Side-chain swaps in a minibinder against ribosomal protein S6

The binder covered a set of β-strands and adjoining loops on 30S ribosomal protein S6 from Phascolarctobacterium, a surface that mixes hydrophobic and charged side chains. All structures and binding effects described here, however plausible, were computed and never measured.

Target sequence: MRKEYEMVFIVKPIEKKQFEVAIQKIENIITDNGDDIKVTERWGKKHIAYQINGFNEGLFAFIIFQAEDKTVKNLEKMINHTDEIIQNMIIRKEMESSKQLYRLK

Starting binder sequence: MKKKSKKLIVEIIKFLFYNFKTFKSKEGKKKLLKSFQTFAKHMKKISPEVYEKLQRVYTKALAAQFMSDEEVEKEEEEEIKELQ

Computed backbone of the complex, before any changes:
């Protein structure tokens, strides 16, 4: 069953090429499962609320996609093994309860 | 989008971001986001266009928890500017 998800993630602000590679990795996992990317936005460099892994800034990106839950699990696995992604948040669009909001890292 | 709807969305953006900065606790932010999501869900039946914009604002508000206060103010200003 495919559901609509929203994702925000933050990449280390070292090289713009790393930012584009991270976006491509995420997009490839979605499309390789035959799922749909609806929106990809590059929000750019922003100051972070508190230091993450020694960085005061991060490169923010936003993706809306429609996918099976398997794809979200694969994204989480890849992110856990991708050092350049320092934070992420994946949320189902049209959440029915506040419990889903509390799953943010 | 209608001018009246744009004005309503602007006031909602200001309210959300102002209260997000004011409520420093997780409890307050959770309550605010729950109320916002309930309102947005009702708007889906009335105006799908307004609903979609509110979903973007909601996502930016969630992401704002990772941003400095200065960045949050910039995000608020940008969202309002894009409507006007």
């Amino acid at each position: 069953m495919r559901k609509e998800y929203e994702m925000v993630f933050i990449v280390k602000p070292i090289e713009k090429k790393q930012f584009e590679v991270a976006i491509q990795k995420i997009e490839n996992i979605i499309t390789d499962n035959g799922d749909d990317i609806k929106v990809t936005e590059r929000w750019g460099k922003k100051h972070i609320a508190y230091q993450i892994n020694g960085f005061n800034e991060g490169l923010f990106a936003f993706i809306i996609f429609q996918a099976e839950d398997k794809t979200v699990k694969n994204l989480e696995k890849m992110i856990n093994h991708t050092d350049e992604i320092i934070q992420n948040m994946i949320i189902r669009k049209e959440m029915e309860s506040s419990k889903q909001l509390y799953r943010l890292k | 989008m209608k001018k009246k709807s744009k004005k309503l969305i602007v006031e909602i953006i200001k309210f959300l971001f102002y209260n997000f900065k004011t409520f420093k606790s997780k409890e307050g932010k959770k309550k605010l986001l729950k109320s916002f999501q309930t309102f947005a869900k009702h708007m889906k039946k009335i105006s799908p266009e307004v609903y979609e914009k509110l979903q973007r604002v909601y996502t930016k508000a969630l992401a704002a928890q990772f941003m400095s206060d200065e960045e949050v103010e910039k995000e608020e200003e940008e969202e309002i500017k894009e409507l006007q």

Each round applied one or more swaps to the incumbent, the best design up to that point.

Round 1. S68Y replaced a binder loop serine that lay against target His47 and shared a backbone hydrogen bond with it. The predicted effect on binding was strongly unfavorable. No reliable pose emerged, perhaps because a tyrosine ring could not fit where the backbones approached so closely.

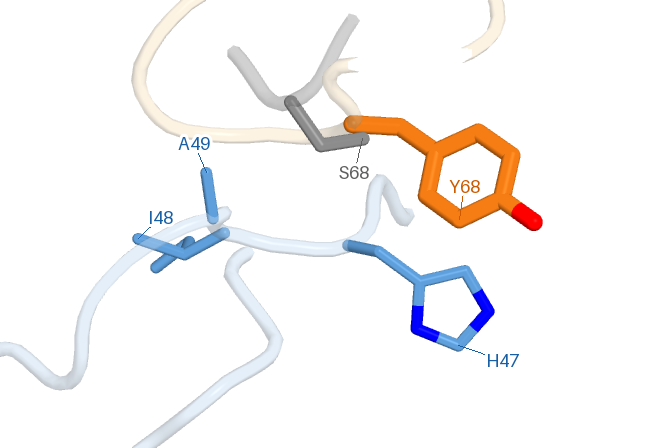
S68Y beside target His47, Ile48 and Ala49, with the old side chain gray, the new one orange and target residues blue. These views use one predicted model apiece and draw its polar contacts as dashes; a bond that most other predictions lack is treated as absent in the text.

Round 2. F66T changed the binder's helix 3 phenylalanine, which rested on target Ile10, Phe60, Gln87 and Met89 and hydrogen-bonded backbone to backbone with Ala49. With this swap, predicted binding was greatly weakened. The binder could not be placed with confidence; threonine was probably too small and polar to cover this largely hydrophobic patch.

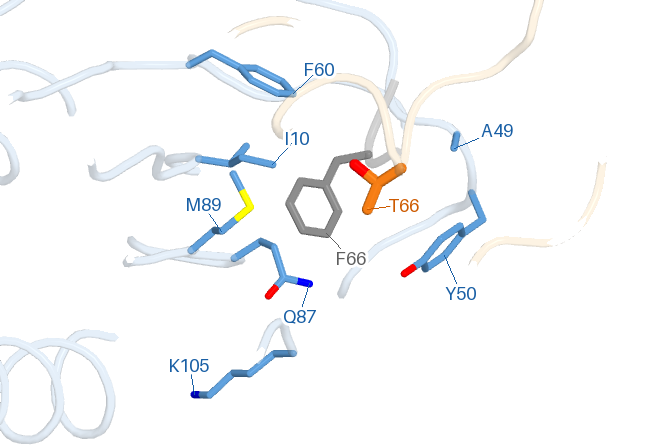
F66T, overlaid on the earlier pose, near target Ile10, Phe60, Gln87 and Met89.

Round 3. E71Q removed the charge from a helix 4 binder residue lying against target Lys46 and His47. The variant was predicted to bind more tightly and became the incumbent. Gln71 kept both neighbors and added a hydrogen bond to the His47 backbone, plausibly because an amide can donate a hydrogen bond where a carboxylate cannot.

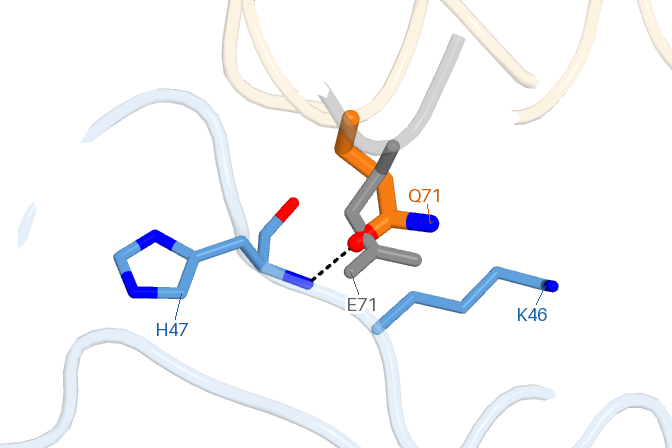
E71Q beside target Lys46 and His47.

Round 4. K34M, Q65I, F66W and S68A came together. Binder Lys34 had grazed target Glu96 and Gln65 had grazed Ala49 and Met89, while Phe66 covered the hydrophobic patch and Ser68 met His47. The computed effect was highly unfavorable. No dependable pose remained, and the loss could not be assigned to one swap.

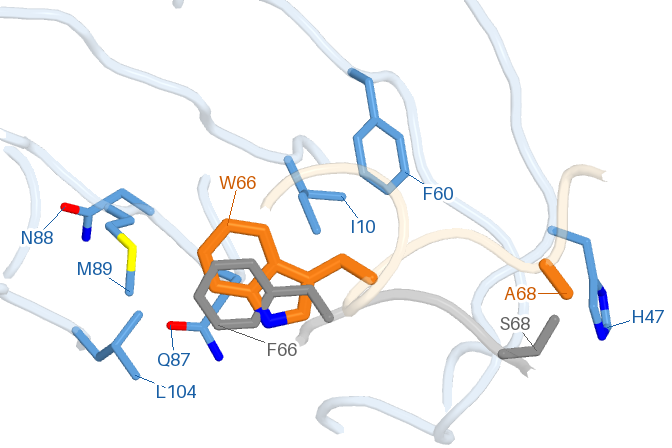
F66W and S68A near target Ile10, His47, Phe60 and Met89.

Round 5. A63G removed the helix 3 methyl group that the binder set against target Val8 and Trp43. Once it was introduced, modelled binding fell sharply. The pose became uncertain. Glycine probably left a gap and may also have loosened the helix.

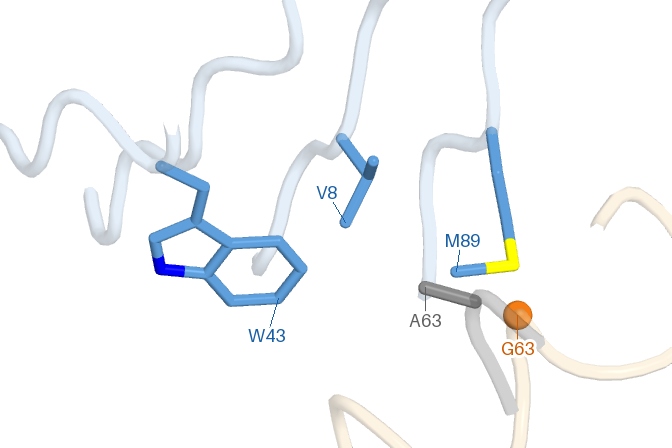
A63G, overlaid on the earlier pose, near target Val8, Trp43 and Met89.

Round 6. F66I and E75W replaced the binder's ring on the hydrophobic patch and its helix 4 salt bridge to target Lys46. The variant was expected to bind far less tightly than the incumbent. It had no trustworthy pose. Losing the ring's reach, the charge pair or both could have been responsible.

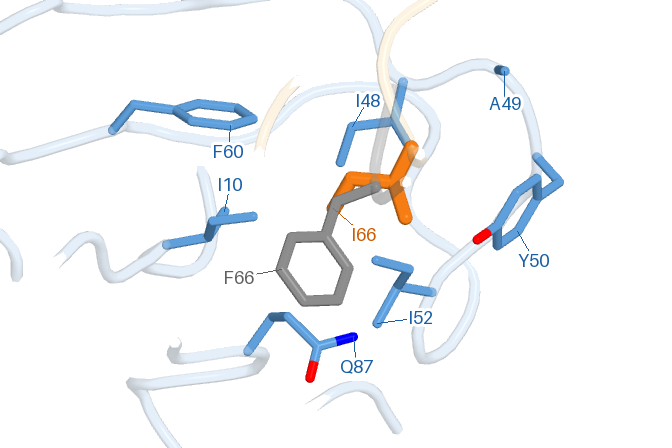
F66I near target Ile10, Ala49, Phe60 and Gln87.

Round 7. K34R, Q37Y, K60Y and F66R altered binder residues that, respectively, brushed target Glu96 and lay on Met95, Trp43 and the hydrophobic patch. The predicted effect was severely unfavorable. No clear pose was found. A charge on the patch was a plausible cost, though the other swaps may have contributed.

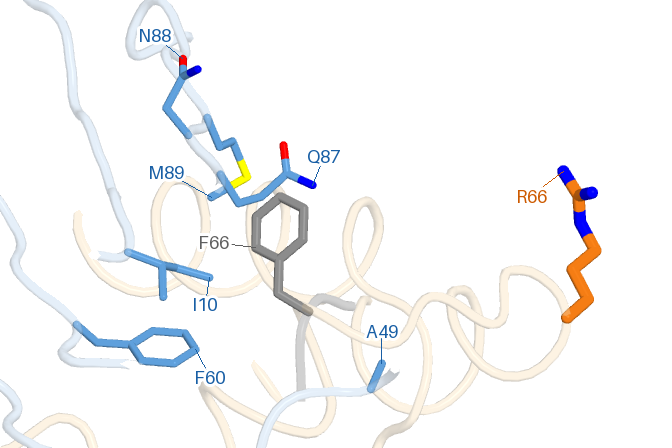
F66R, overlaid on the earlier pose, near target Ile10, Phe60 and Met89.

Round 8. K34I and F66I changed the binder's marginal contact with target Glu96 and its ring on the patch. With the pair in place, predicted binding was much weaker, and the pose was unresolved. Isoleucine at 66 had now fared badly with different partners, suggesting that hydrophobicity alone was insufficient.

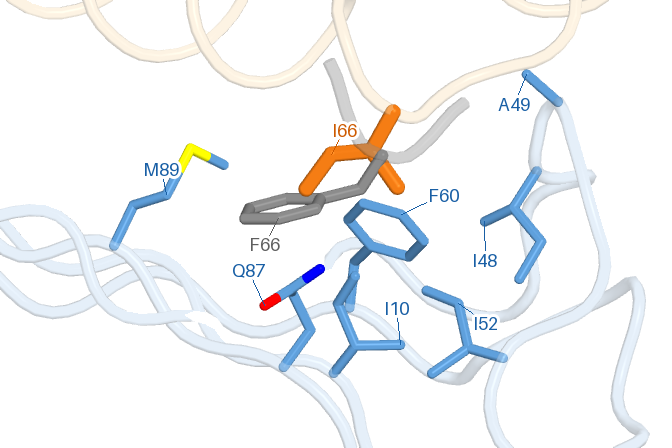
F66I beside target Ile10, Phe60, Gln87 and Met89.

Round 9. K41F and F66V replaced binder Lys41, which leaned on target Ser97 from helix 2, and Phe66 on the patch. This variant was modelled as binding far less tightly, without a settled pose. Valine resembles threonine in shape and may likewise have underfilled the site, although its effect was not isolated.

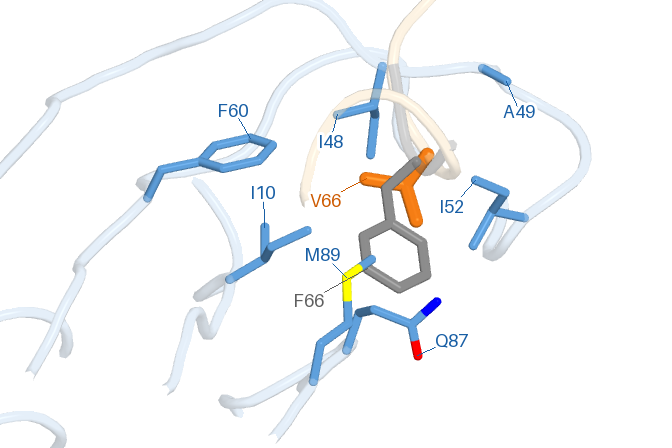
F66V near target Ile10, Phe60 and Met89.

Round 10. Q37D, A63Y, M67F and E75K changed the binder's contacts with, in turn, target Met95, Val8 and Trp43, Lys46 and Phe60, and Lys46 again. The computed effect was strongly unfavorable, and no credible pose resulted. Crowding by Tyr63 and repulsion between binder Lys75 and target Lys46 were both possible causes.

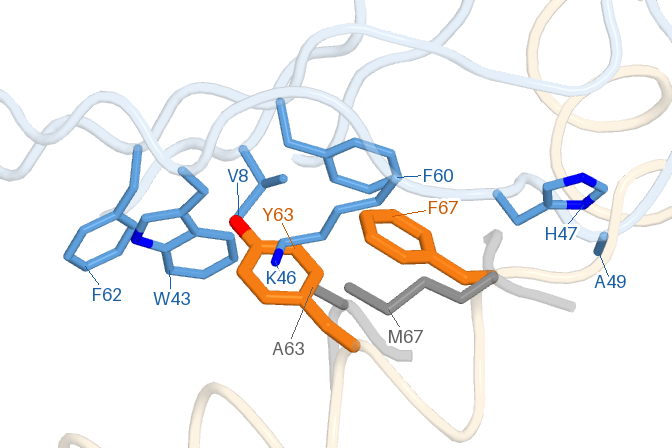
M67F and A63Y, overlaid on the earlier pose, near target Val8, Trp43, Lys46 and Phe60.

Round 11. Q37M and F66M put methionines where the binder had touched target Met95 and the patch. When they were introduced, predicted binding was weakened. The pose shifted and binder Met37 found no lasting partner. Met66 kept the Ala49 backbone bond and touched Val8 and Ile10, but lost Phe60, Gln87 and Met89, suggesting that a flexible chain only partly replaced the ring.

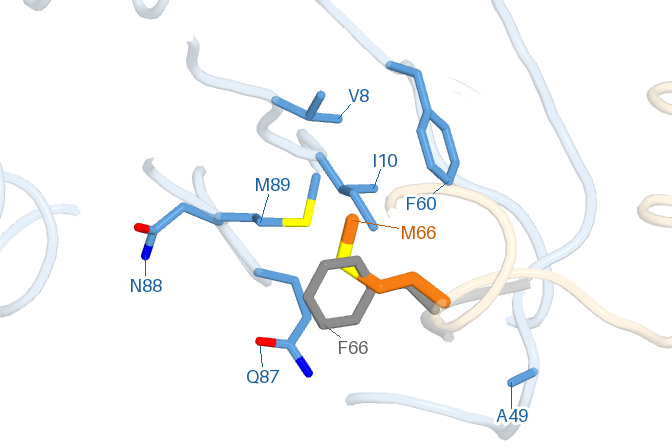
F66M near target Val8, Ile10, Ala49 and Met89.

Round 12. K60Q, F66Q, M67D and E75R replaced binder residues that met, in turn, target Trp43, the patch, Lys46 and Phe60, and Lys46 again. The variant was predicted to bind much less tightly. Its placement was unreliable, possibly because polar groups now faced hydrophobic surface and an arginine faced Lys46.

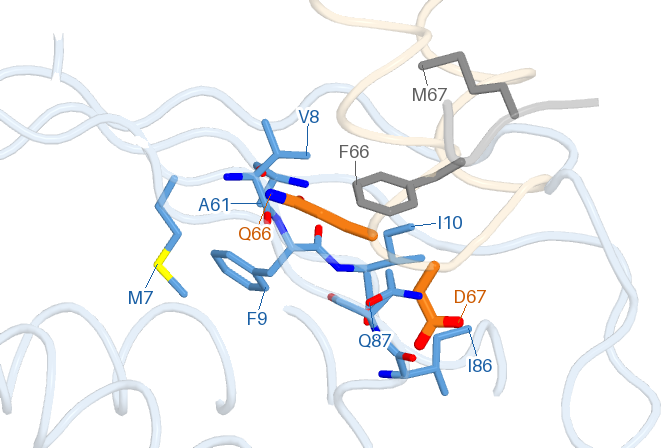
F66Q and M67D, overlaid on the earlier pose, near target Val8, Ile10 and Gln87.

Round 13. K34E and Q71L changed the binder lysine skirting target Glu96 and the glutamine that lay on Lys46 and bonded to the His47 backbone. The modelled effect was highly unfavorable, leaving no convincing pose. Leucine could not supply that hydrogen bond, and binder Glu34 may have repelled Glu96.

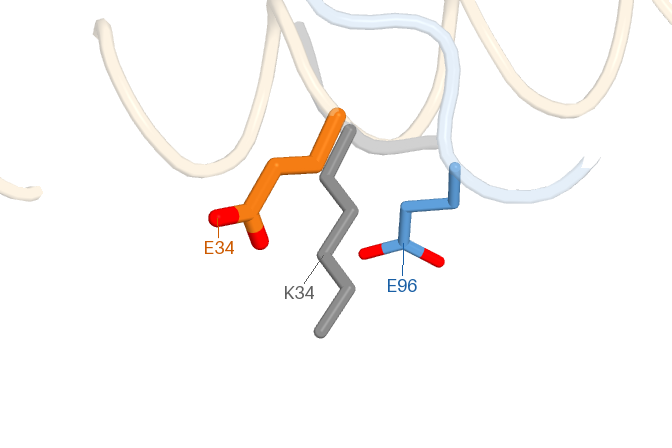
K34E, overlaid on the earlier pose, beside target Glu96.

Round 14. K34Y and K41S replaced the binder's helix 2 lysines that brushed target Glu96 and rested on Ser97. With both swaps, predicted binding was essentially unchanged, and the incumbent stayed. The pose moved, binder Tyr34 settled against target Ser98, and binder Ser41 made no regular contact. Neither lysine appeared essential.

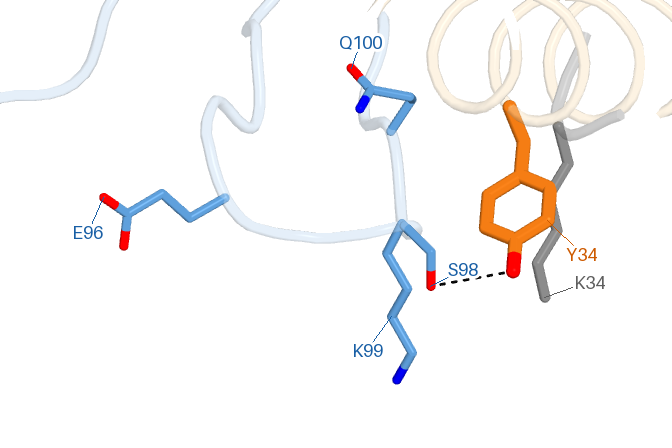
K34Y near target Glu96, Ser98, Lys99 and Gln100.

Round 15. S35M in helix 2 and Y58R in helix 3 changed binder residues with no persistent target contact. The variant was predicted to bind more tightly and became the incumbent. Met35 remained unengaged, while Arg58 formed a salt bridge with target Glu6 and lay against Ile91; binder Arg56 also gained contact with Phe62. The new charge pair was a likely contributor, although neither swap was tried alone.

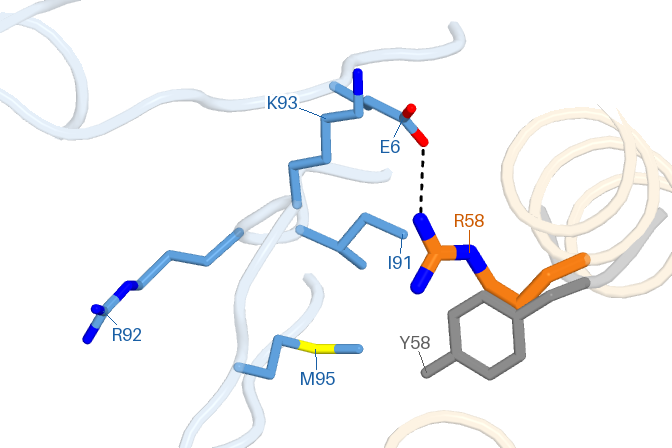
Y58R near target Glu6, Ile91 and Lys93.

Round 16. S25T and A63G altered a binder loop serine with no stable contact and the alanine then resting on target Val8. The predicted effect was strongly unfavorable. No firm pose was obtained, echoing the result for glycine alone in round 5.

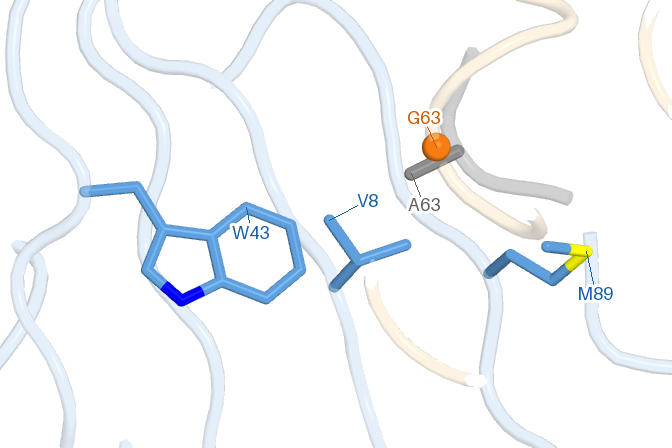
A63G near target Val8, Trp43 and Met89.

Round 17. K34Q, L62F, F66W and Q71Y were combined. Binder Lys34 then had no regular partner, Leu62 touched target Met89 and Ile91, Phe66 covered Ile10, Gln87, Met89 and Leu104, and Gln71 met Lys46 and His47. With these swaps, computed binding was greatly weakened. Binder Trp66 added Ile52 and Asn88, and binder Phe62 traded Ile91 for Tyr102 and Leu104. However, Tyr71 lacked the His47 hydrogen bond, and Glu75 no longer lay against Lys46. Broader aromatic contact apparently did not offset such losses.

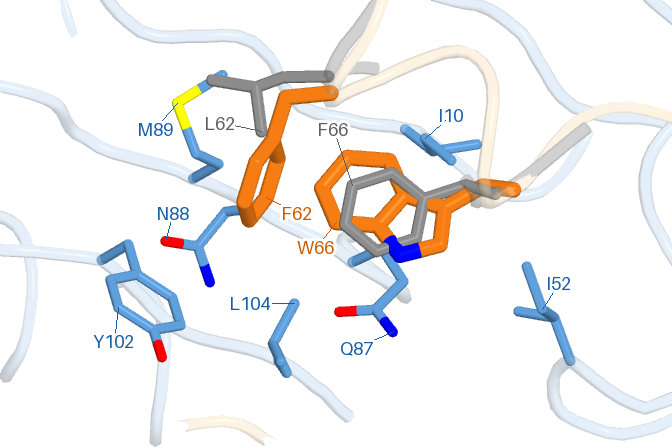
F66W and L62F near target Ile10, Met89, Tyr102 and Leu104.

Round 18. N19E, K26Q, T59A and E76K came together. Binder Asn19 and Glu76 had no lasting contacts, Lys26 grazed target Tyr102, and Thr59 touched Phe62 and hydrogen-bonded to Glu6. The variant was predicted to bind more tightly and became the incumbent. Gln26 settled onto Tyr102, while Ala59 kept Phe62 but lost the hydrogen bond. The binder's Glu52 salt bridge to Lys93 also disappeared, as did the contacts of Arg56 with Phe62 and Arg58 with Ile91. The contacts did not readily explain the gain.

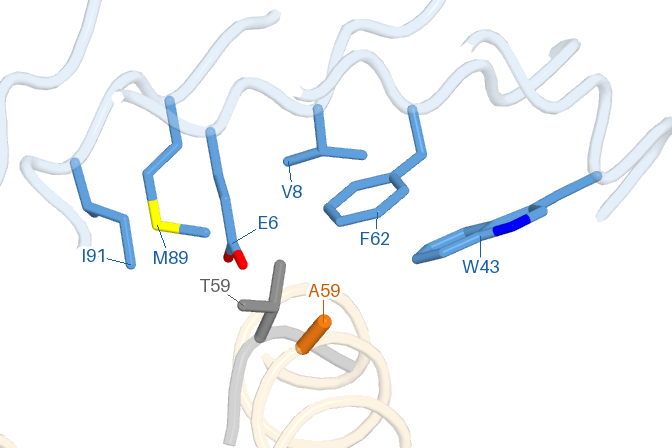
T59A near target Glu6, Val8, Trp43 and Phe62.

The best design overall carried E71Q, S35M, Y58R, N19E, K26Q, T59A and E76K. It was predicted to bind far better than the starting design, with a confidently modelled interface.

Final binder sequence: MKKKSKKLIVEIIKFLFYEFKTFKSQEGKKKLLKMFQTFAKHMKKISPEVYEKLQRVRAKALAAQFMSDEQVEKEKEEEIKELQ

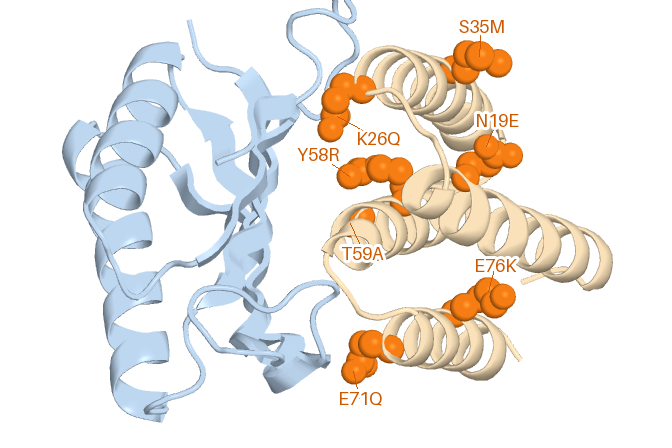
The final complex, with the target pale blue, the binder pale orange and the side chains that differ from the start shown as orange spheres.

For this target, the predictions favored a hydrophobic core on binder helix 3: phenylalanine at 66 over target Ile10, Gln87 and Met89, and alanine at 63 against Val8 and Trp43. Leu62 and Met67 flanked it in the final model. Beside the core, they favored serine at 68 and glutamine at 71, both hydrogen-bonded to the target's His47 backbone. The best design also matched the surrounding charges, setting binder Arg56, Arg58 and Glu75 against target Glu41, Glu6 and Lys46, respectively.

The predictions argued against replacing Phe66, since every variant that did so fared worse, and against glycine at 63 or tyrosine at 68. Bulk at 63, a hydrophobic or aromatic residue at 71 and loss of the acid at 75 also looked best avoided, though these were seen only alongside other swaps.